The surface this nanobody covered was mostly loops, rich in aromatic and other nonpolar side chains, with a few helix and strand residues and two acidic groups among them. It belongs to a DUF4015 domain-containing protein from an Actinomycetes bacterium.

Target: MPRRISRYVDTVYPMAYPSHYNPGEYGIASPDDAPGITVSRSLADFRRALEGRKTRLVPWLQDFSLGRTYTLTDVEEQIAAARAHHTQGFLLWNPLGVYTPGALAP

Starting nanobody: QVQLVESGGGLVQAEGSLRLSCLVSGDIFSNSDMGWYRQAPGKQREFVARIFMFGNTHYADSVRGRFTISKDNSKKTLYLQMGSLQPEDTAVYYCRLMDFRSYWGQGTQVTVSS

Folding the sequences together gives this model.
């Protein structure tokens, strides 16, 4: 695929839910137990895949429990990872209280 | 309604090759992460390979270098090219499409004889 300088901007919303990752992905023994590192390595990987494009990255992060209980700390680790990767915001997914992108944007 | 149908499994000799296909019905194929998983009798389902919506890929260590995951958006089909097959690759292989929830196929049997 040829790489070129993009003349337009789009926004993508990848789902980076640690509970959806498998043992060993990104070299992480238990991604579900390491939400910050899992999100961080996912975002790095997505940026490499999007290299050369002017694409805004706004990840969906996990605010739900699957397999184990996710606490405020687990959510905060993911948010910190998104901020460290300078994403254009983030969205929190909770099956009982779905957030829309516009409702969370500043 | 999303449905995933695997095909391409069968009996193959060790060191042989197979190509699995997973045809997806529905409109969410292009923007979803997808993967292949496998389950041998008496074992838990394990991860094999994953392709993200942006085309980047992951592999379990046991298959890296031997298997290649790919997709064809125009055909709404996920592929797994399996090479250098060994008896320990014997399993039912499932495709998975990940959107806000997971969708699973019914599986296709791969049997590798010595």
């Amino acid at each position: 695929m040829p790489r070129r300088i993009s003349r337009y901007v789009d926004t993508v919303y990848p789902m980076a839910y640690p509970s959806h990752y498998n043992p060993g992905e990104y070299g992480i023994a238990s991604p579900d137990d390491a939400p910050g590192i899992t999100v961080s390595r996912s975002l790095a990987d997505f940026r490499r895949a999007l290299e050369g494009r002017k694409t805004r990255l706004v990840p969906w992060l996990q605010d739900f429990s699957l397999g184990r209980t996710y606490t405020l700390t687990d959510v905060e680790e993911q948010i910190a990872a998104a901020r460290a990767h300078h994403t254009q915001g983030f969205l929190l997914w909770n099956p009982l209280g779905v957030y829309t992108p516009g409702a969370l944007a500043p | 309604q999303v449905q995933l149908v695997e095909s391409g499994g069968g009996l193959v000799q060790a060191e042989g090759s197979l190509r699995l296909s997973c045809l997806v019905s529905g409109d969410i194929f292009s923007n979803s992460d997808m993967g292949w998983y496998r389950q041998a009798p008496g074992k838990q389902r394990e991860f094999v390979a994953r392709i993200f919506m942006f085309g980047n890929t992951h592999y379990a260590d046991s298959v890296r270098g031997r298997f290649t995951i790919s997709k064809d958006n125009s055909k709404k089909t996920l592929y797994l090219q399996m090479g250098s097959l060994q008896p320990e690759d014997t399993a039912v292989y499932y495709c998975r499409l990940m959107d806000f929830r997971s969708y699973w196929g019914q599986g296709t049997q791969v049997t590798v004889s010595s």

Nobody measured binding here; every structure and outcome was computed. Numbering runs sequentially along each chain and follows no antibody scheme. Each mutant was built on, and compared with, the best design so far, the incumbent.

The F54→M + F100→W mutant was predicted to bind more tightly than the starting design. In CDR2, M54 kept the phenylalanine's contacts with target V12, P14, F46 and L50. In CDR3, W100 stayed on target W93, traded M15 and W60 for F64 and P95, and hydrogen-bonded through its backbone to H20, which binder M98 now touched too. The larger ring may have suited that aromatic patch, but neither change was tested alone. Both were kept.

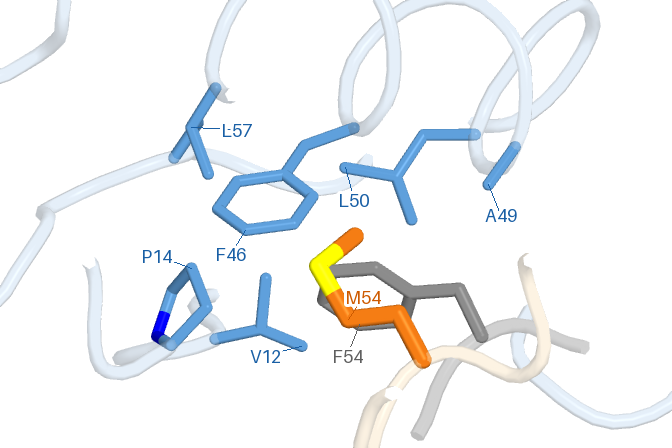
F54→M, with the old side chain gray, the new one orange, and target residues including V12, P14, F46 and L50 blue. Only one of the repeated predictions is pictured each time, with dashes for its possible hydrogen bonds; some don't hold up in repeat predictions, and the text doesn't count them.

R50→Y, placed in the incumbent, shifted predicted binding sharply for the worse. This CDR2 arginine had bonded to the backbone of target H20, lain against Y21 and formed a salt bridge with E25. Tyrosine probably could not reproduce that combination, and the mutant had no reliable placement.

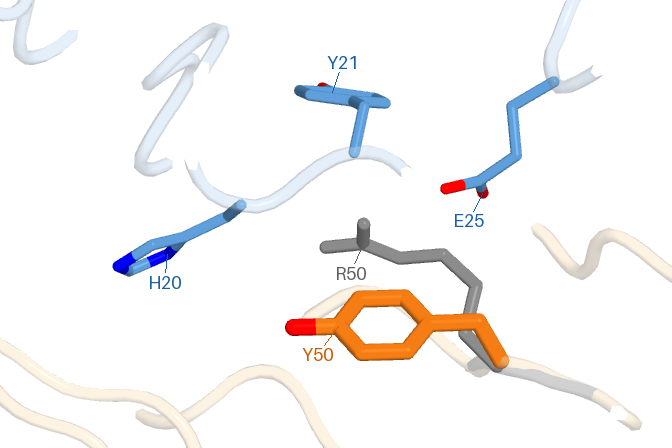
R50→Y overlaid on the earlier pose, with target H20, Y21 and E25.

F52→W greatly weakened predicted binding. F52, in CDR2, had nestled against target Y21 and F46. The docking became uncertain, perhaps because an indole was too bulky for that spot.

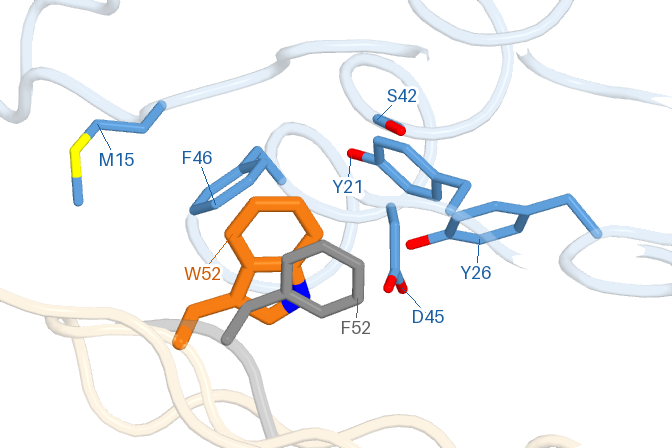
F52→W among target Y21, Y26 and F46.

For F52→S, the computed verdict was a badly impaired binder. No convincing complex emerged, and a small hydroxyl presumably could not replace a ring against target Y21 and F46.

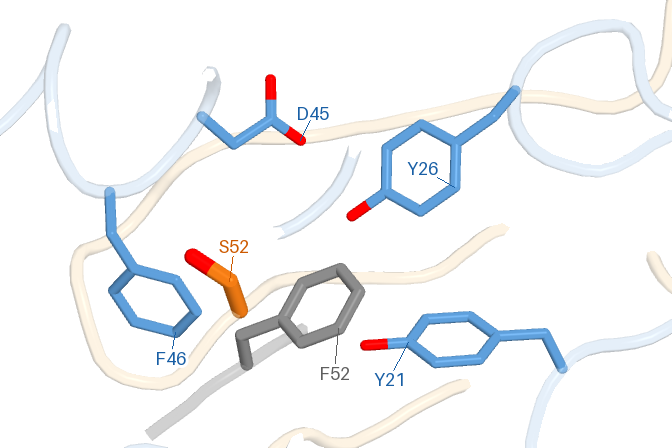
F52→S with target Y21, Y26 and F46.

The D33→G + N56→V mutant was predicted to bind far less tightly than the incumbent. D33, in CDR1, had only grazed target M15, while N56, in CDR2, had hydrogen-bonded to target D45 and rested on A49. Valine's side chain cannot make that bond, a plausible cause, though two changes and an unsettled pose left it unproven.

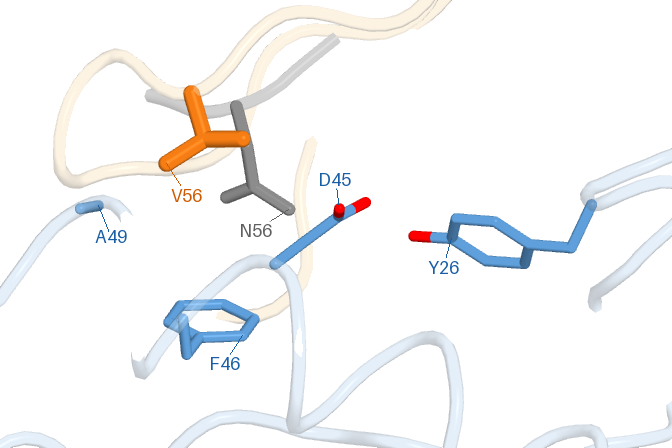
N56→V near target D45, F46 and A49.

Putting M53→R + H58→R into the incumbent shifted modelled binding very unfavorably. In CDR2, M53 had covered target P14, and H58 had both packed against and hydrogen-bonded to target E25 and Y26. Two long cations may have been hard to accommodate despite the nearby acids, but there was no trustworthy structure to check.

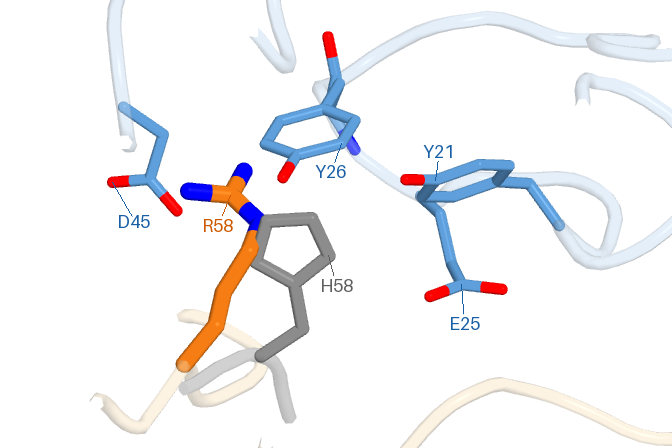
H58→R beside target E25, Y26 and D45.

S32→Y improved predicted binding. The CDR1 serine had scarcely reached target M15, whereas tyrosine packed against it, probably helping because rings sit well on methionine. Elsewhere, binder F52 gained contact with target Y26, and binder H58 lost its hydrogen bond to that residue. Y32 was carried forward.

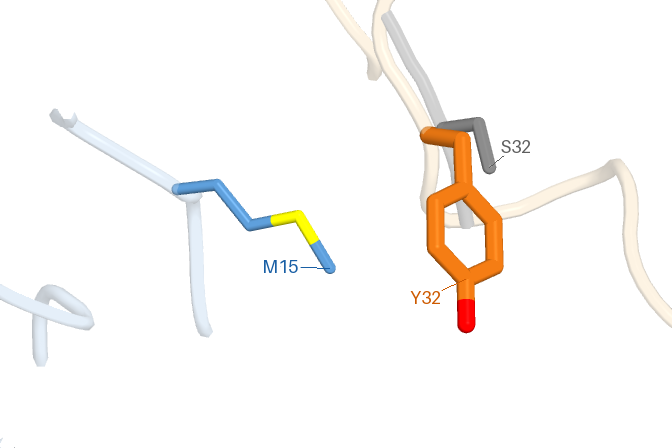
S32→Y next to target M15.

The prediction for N56→Y was a much poorer binder. The asparagine had hydrogen-bonded to target D45, and tyrosine likely held its own donor too far out to substitute. The binding mode was left unresolved.

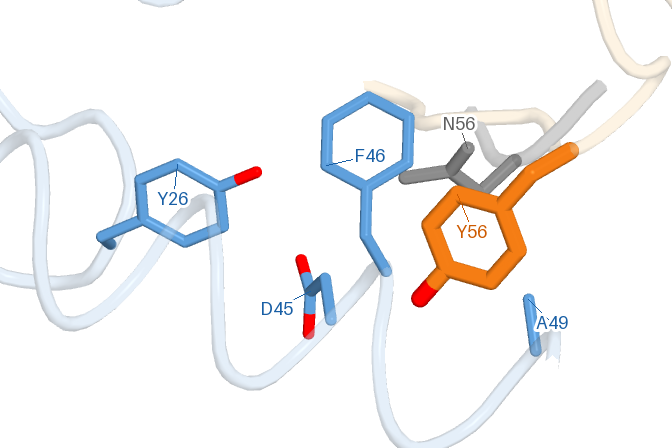
N56→Y with target D45, F46 and A49.

The M98→F mutant was predicted to bind about as tightly as the incumbent. In CDR3, methionine had only brushed target M15 and H20, while phenylalanine leaned on H20. Binder H58 gained hydrogen bonds to target Y26 and D45, but binder R50 lost its salt bridge and F52 its contact with target Y26. Gains and losses may have cancelled, and M98 stayed.

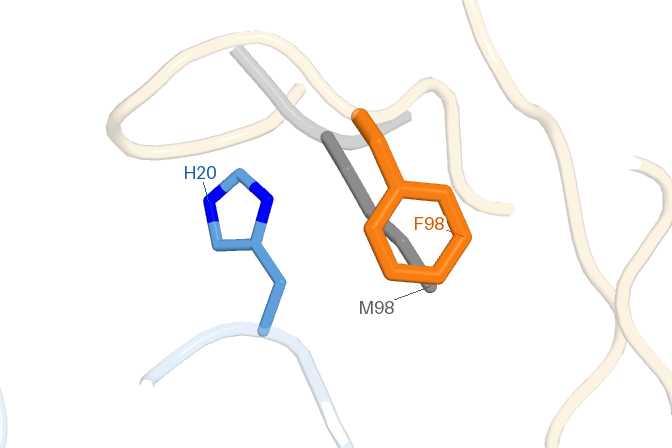
M98→F beside target H20.

F52→A + W100→F moved predicted binding steeply downward. Alanine removed the ring that had met target Y21, Y26 and F46, and phenylalanine shrank the one on target F64, W93 and P95. Either loss could explain why no dependable pose remained.

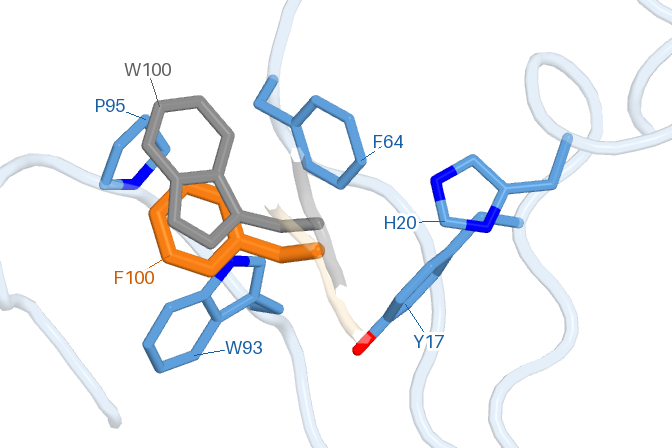
W100→F among target F64, W93 and P95.

R50→N severely weakened modelled binding. The nanobody could not be placed with confidence, and a short, neutral amide seemed unlikely to span target H20, Y21 and E25 as arginine had.

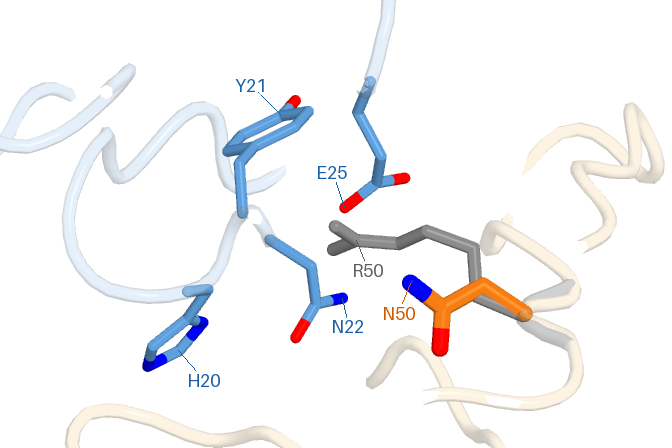
R50→N overlaid on the earlier pose, with target H20, Y21, N22 and E25.

W100→P came out as a far worse binder in the prediction. Proline has no indole to lay on target F64, W93 and P95, and it constrains the backbone that had bonded to target H20. Either effect might account for the lack of a clear docking.

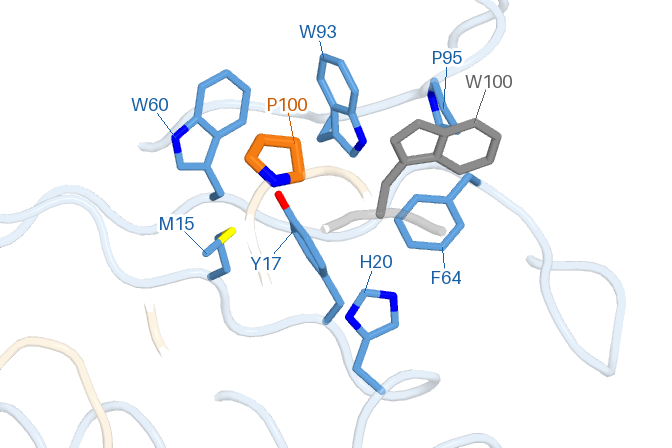
W100→P with target H20, F64, W93 and P95.

The W100→L + R101→L mutant was expected to bind much less tightly than the incumbent. Leucine at 100 kept only target W93, losing F64, P95 and the bond to H20, and binder Y32 and F52 came away from target M15 and Y26, respectively. Binder position 101 made no consistent contact before or after, so the missing tryptophan was the likelier cause, though not an isolated one.

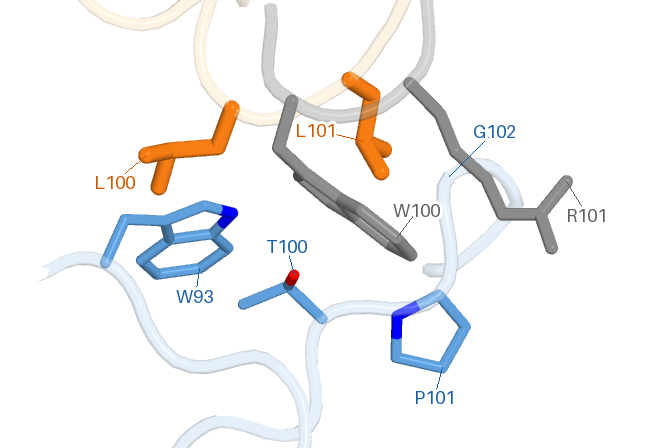
W100→L + R101→L, with the old binder overlaid on the new pose, near target W93, T100, P101 and G102.

F52→Y, placed in the incumbent, sharply reduced predicted binding. One added hydroxyl left the pose in doubt, suggesting that the space among target Y21, Y26 and F46 tolerated little extra bulk or polarity.

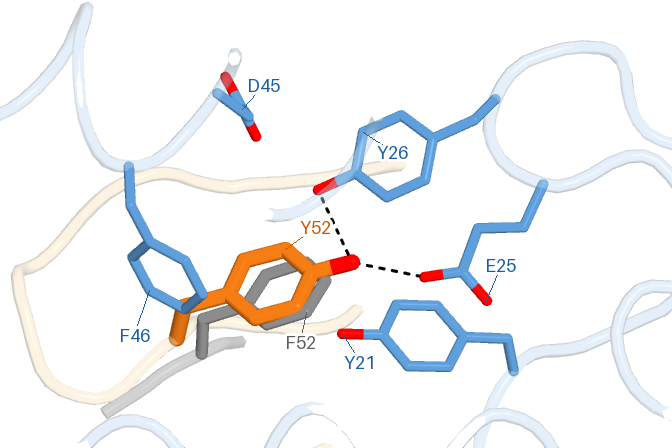
F52→Y amid target Y21, Y26, D45 and F46.

Y32→W + M98→W had essentially no effect on predicted binding. W32 lost the tyrosine's hold on target M15, while W98 lay against target H20 and bonded to its backbone. Binder N56 picked up target F46 and binder H58 bonded to target D45, but binder R50 and F52 lost packing on target Y21 and Y26, respectively. It looked like an even trade, and neither change was kept.

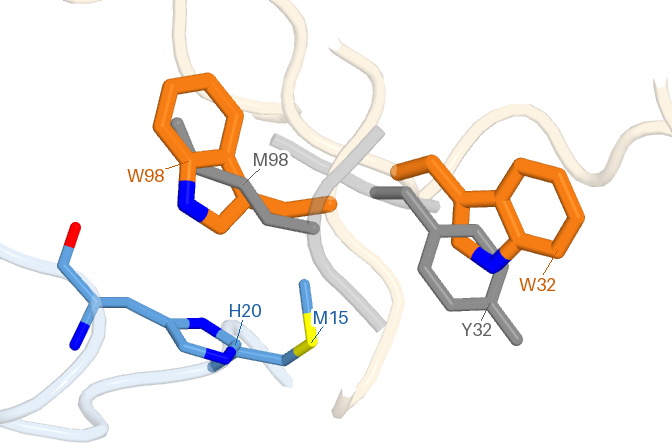
Y32→W + M98→W with target M15 and H20.

For M53→L + W100→F, the computed verdict was a strongly impaired binder. A branched side chain replaced the flexible one on target P14, and a smaller ring replaced the indole on target F64, W93 and P95. Without a credible complex, the blame could not be divided.

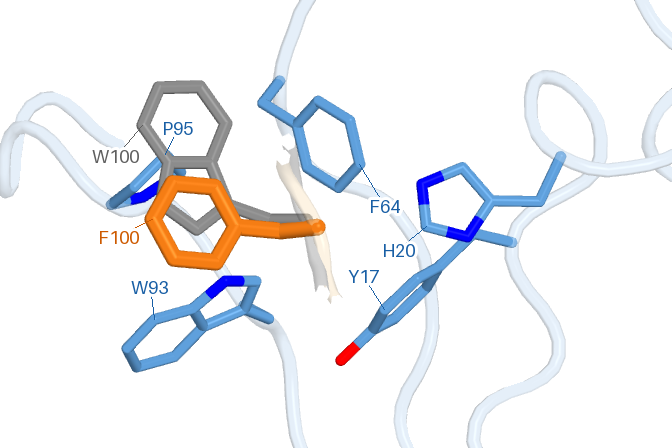
W100→F near target H20, F64, W93 and P95.

The M54→S mutant was predicted to bind far more weakly than the incumbent. Methionine had covered target V12, F46 and L50. Serine was probably too small and polar for that greasy patch, and no firm placement was found.

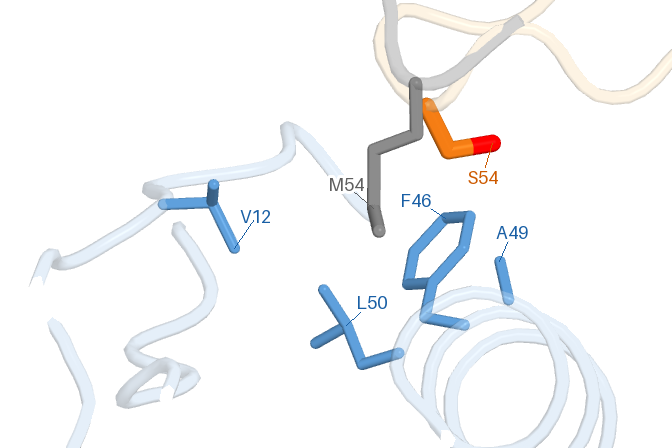
M54→S overlaid on the earlier pose, with target V12, F46, A49 and L50.

Adding Y32→V + N56→V shifted predicted binding very unfavorably. It removed both the ring on target M15 and the amide bonded to target D45, leaving the complex ill defined. All three mutants lacking N56 had now fared badly, hinting that its amide mattered.

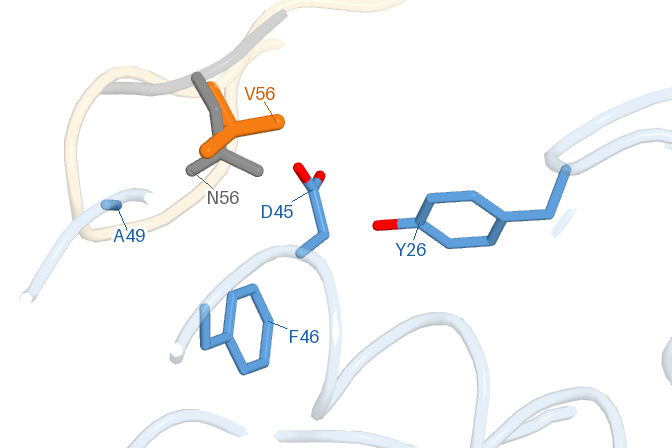
N56→V overlaid on the earlier pose, with target D45, F46 and A49.

D33→G + H58→N improved predicted binding, and both changes were kept. G33 gave up a marginal contact with target M15, while N58, like the histidine, hydrogen-bonded to target E25 and packed against E25 and Y26. These contacts did not explain the gain. Glycine's acceptance here did point toward N56→V as the trouble in their earlier pairing.

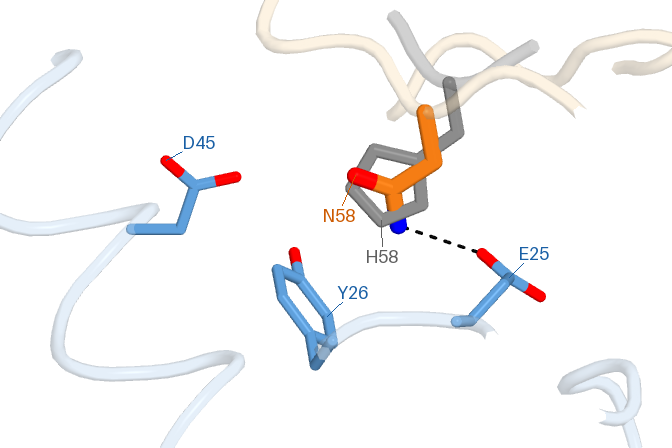
H58→N beside target E25, Y26 and D45.

That mutant was the best overall, carrying S32→Y + D33→G + F54→M + H58→N + F100→W. It was predicted to bind far better than the start, with moderate confidence in the modelled interface.

Final nanobody: QVQLVESGGGLVQAEGSLRLSCLVSGDIFSNYGMGWYRQAPGKQREFVARIFMMGNTNYADSVRGRFTISKDNSKKTLYLQMGSLQPEDTAVYYCRLMDWRSYWGQGTQVTVSS

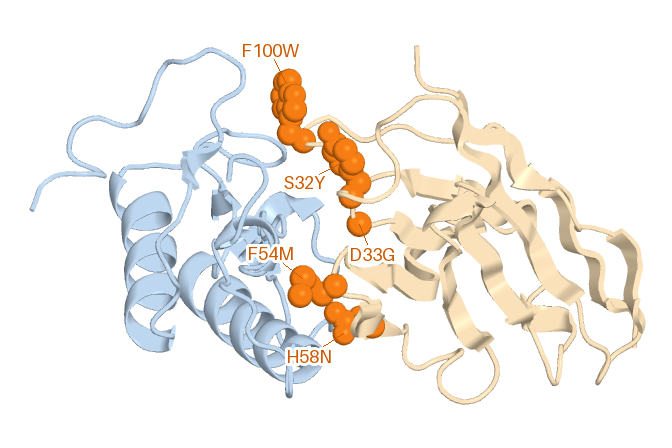
The final complex, with the target pale blue, the binder pale orange and side chains that differ from the start as orange spheres.

For this target, the predictions favored a binder anchored by CDR2: arginine at 50 reaching target H20, Y21 and E25, phenylalanine at 52 among the target's aromatics, nonpolar side chains such as methionine at 53 and 54, and asparagine at 56 for target D45. Histidine or asparagine at 58 served target E25. They also favored tryptophan at 100 across target F64, W93 and P95, and tyrosine at 32 on target M15. Framework Y37 and F47 met target N22 but were never varied.

Aromatics at binder position 98 brought no net predicted gain. The changes to avoid, going by the predictions, were replacing R50 or N56, making F52 larger, smaller or more polar, putting a small polar residue at 54, and shrinking W100.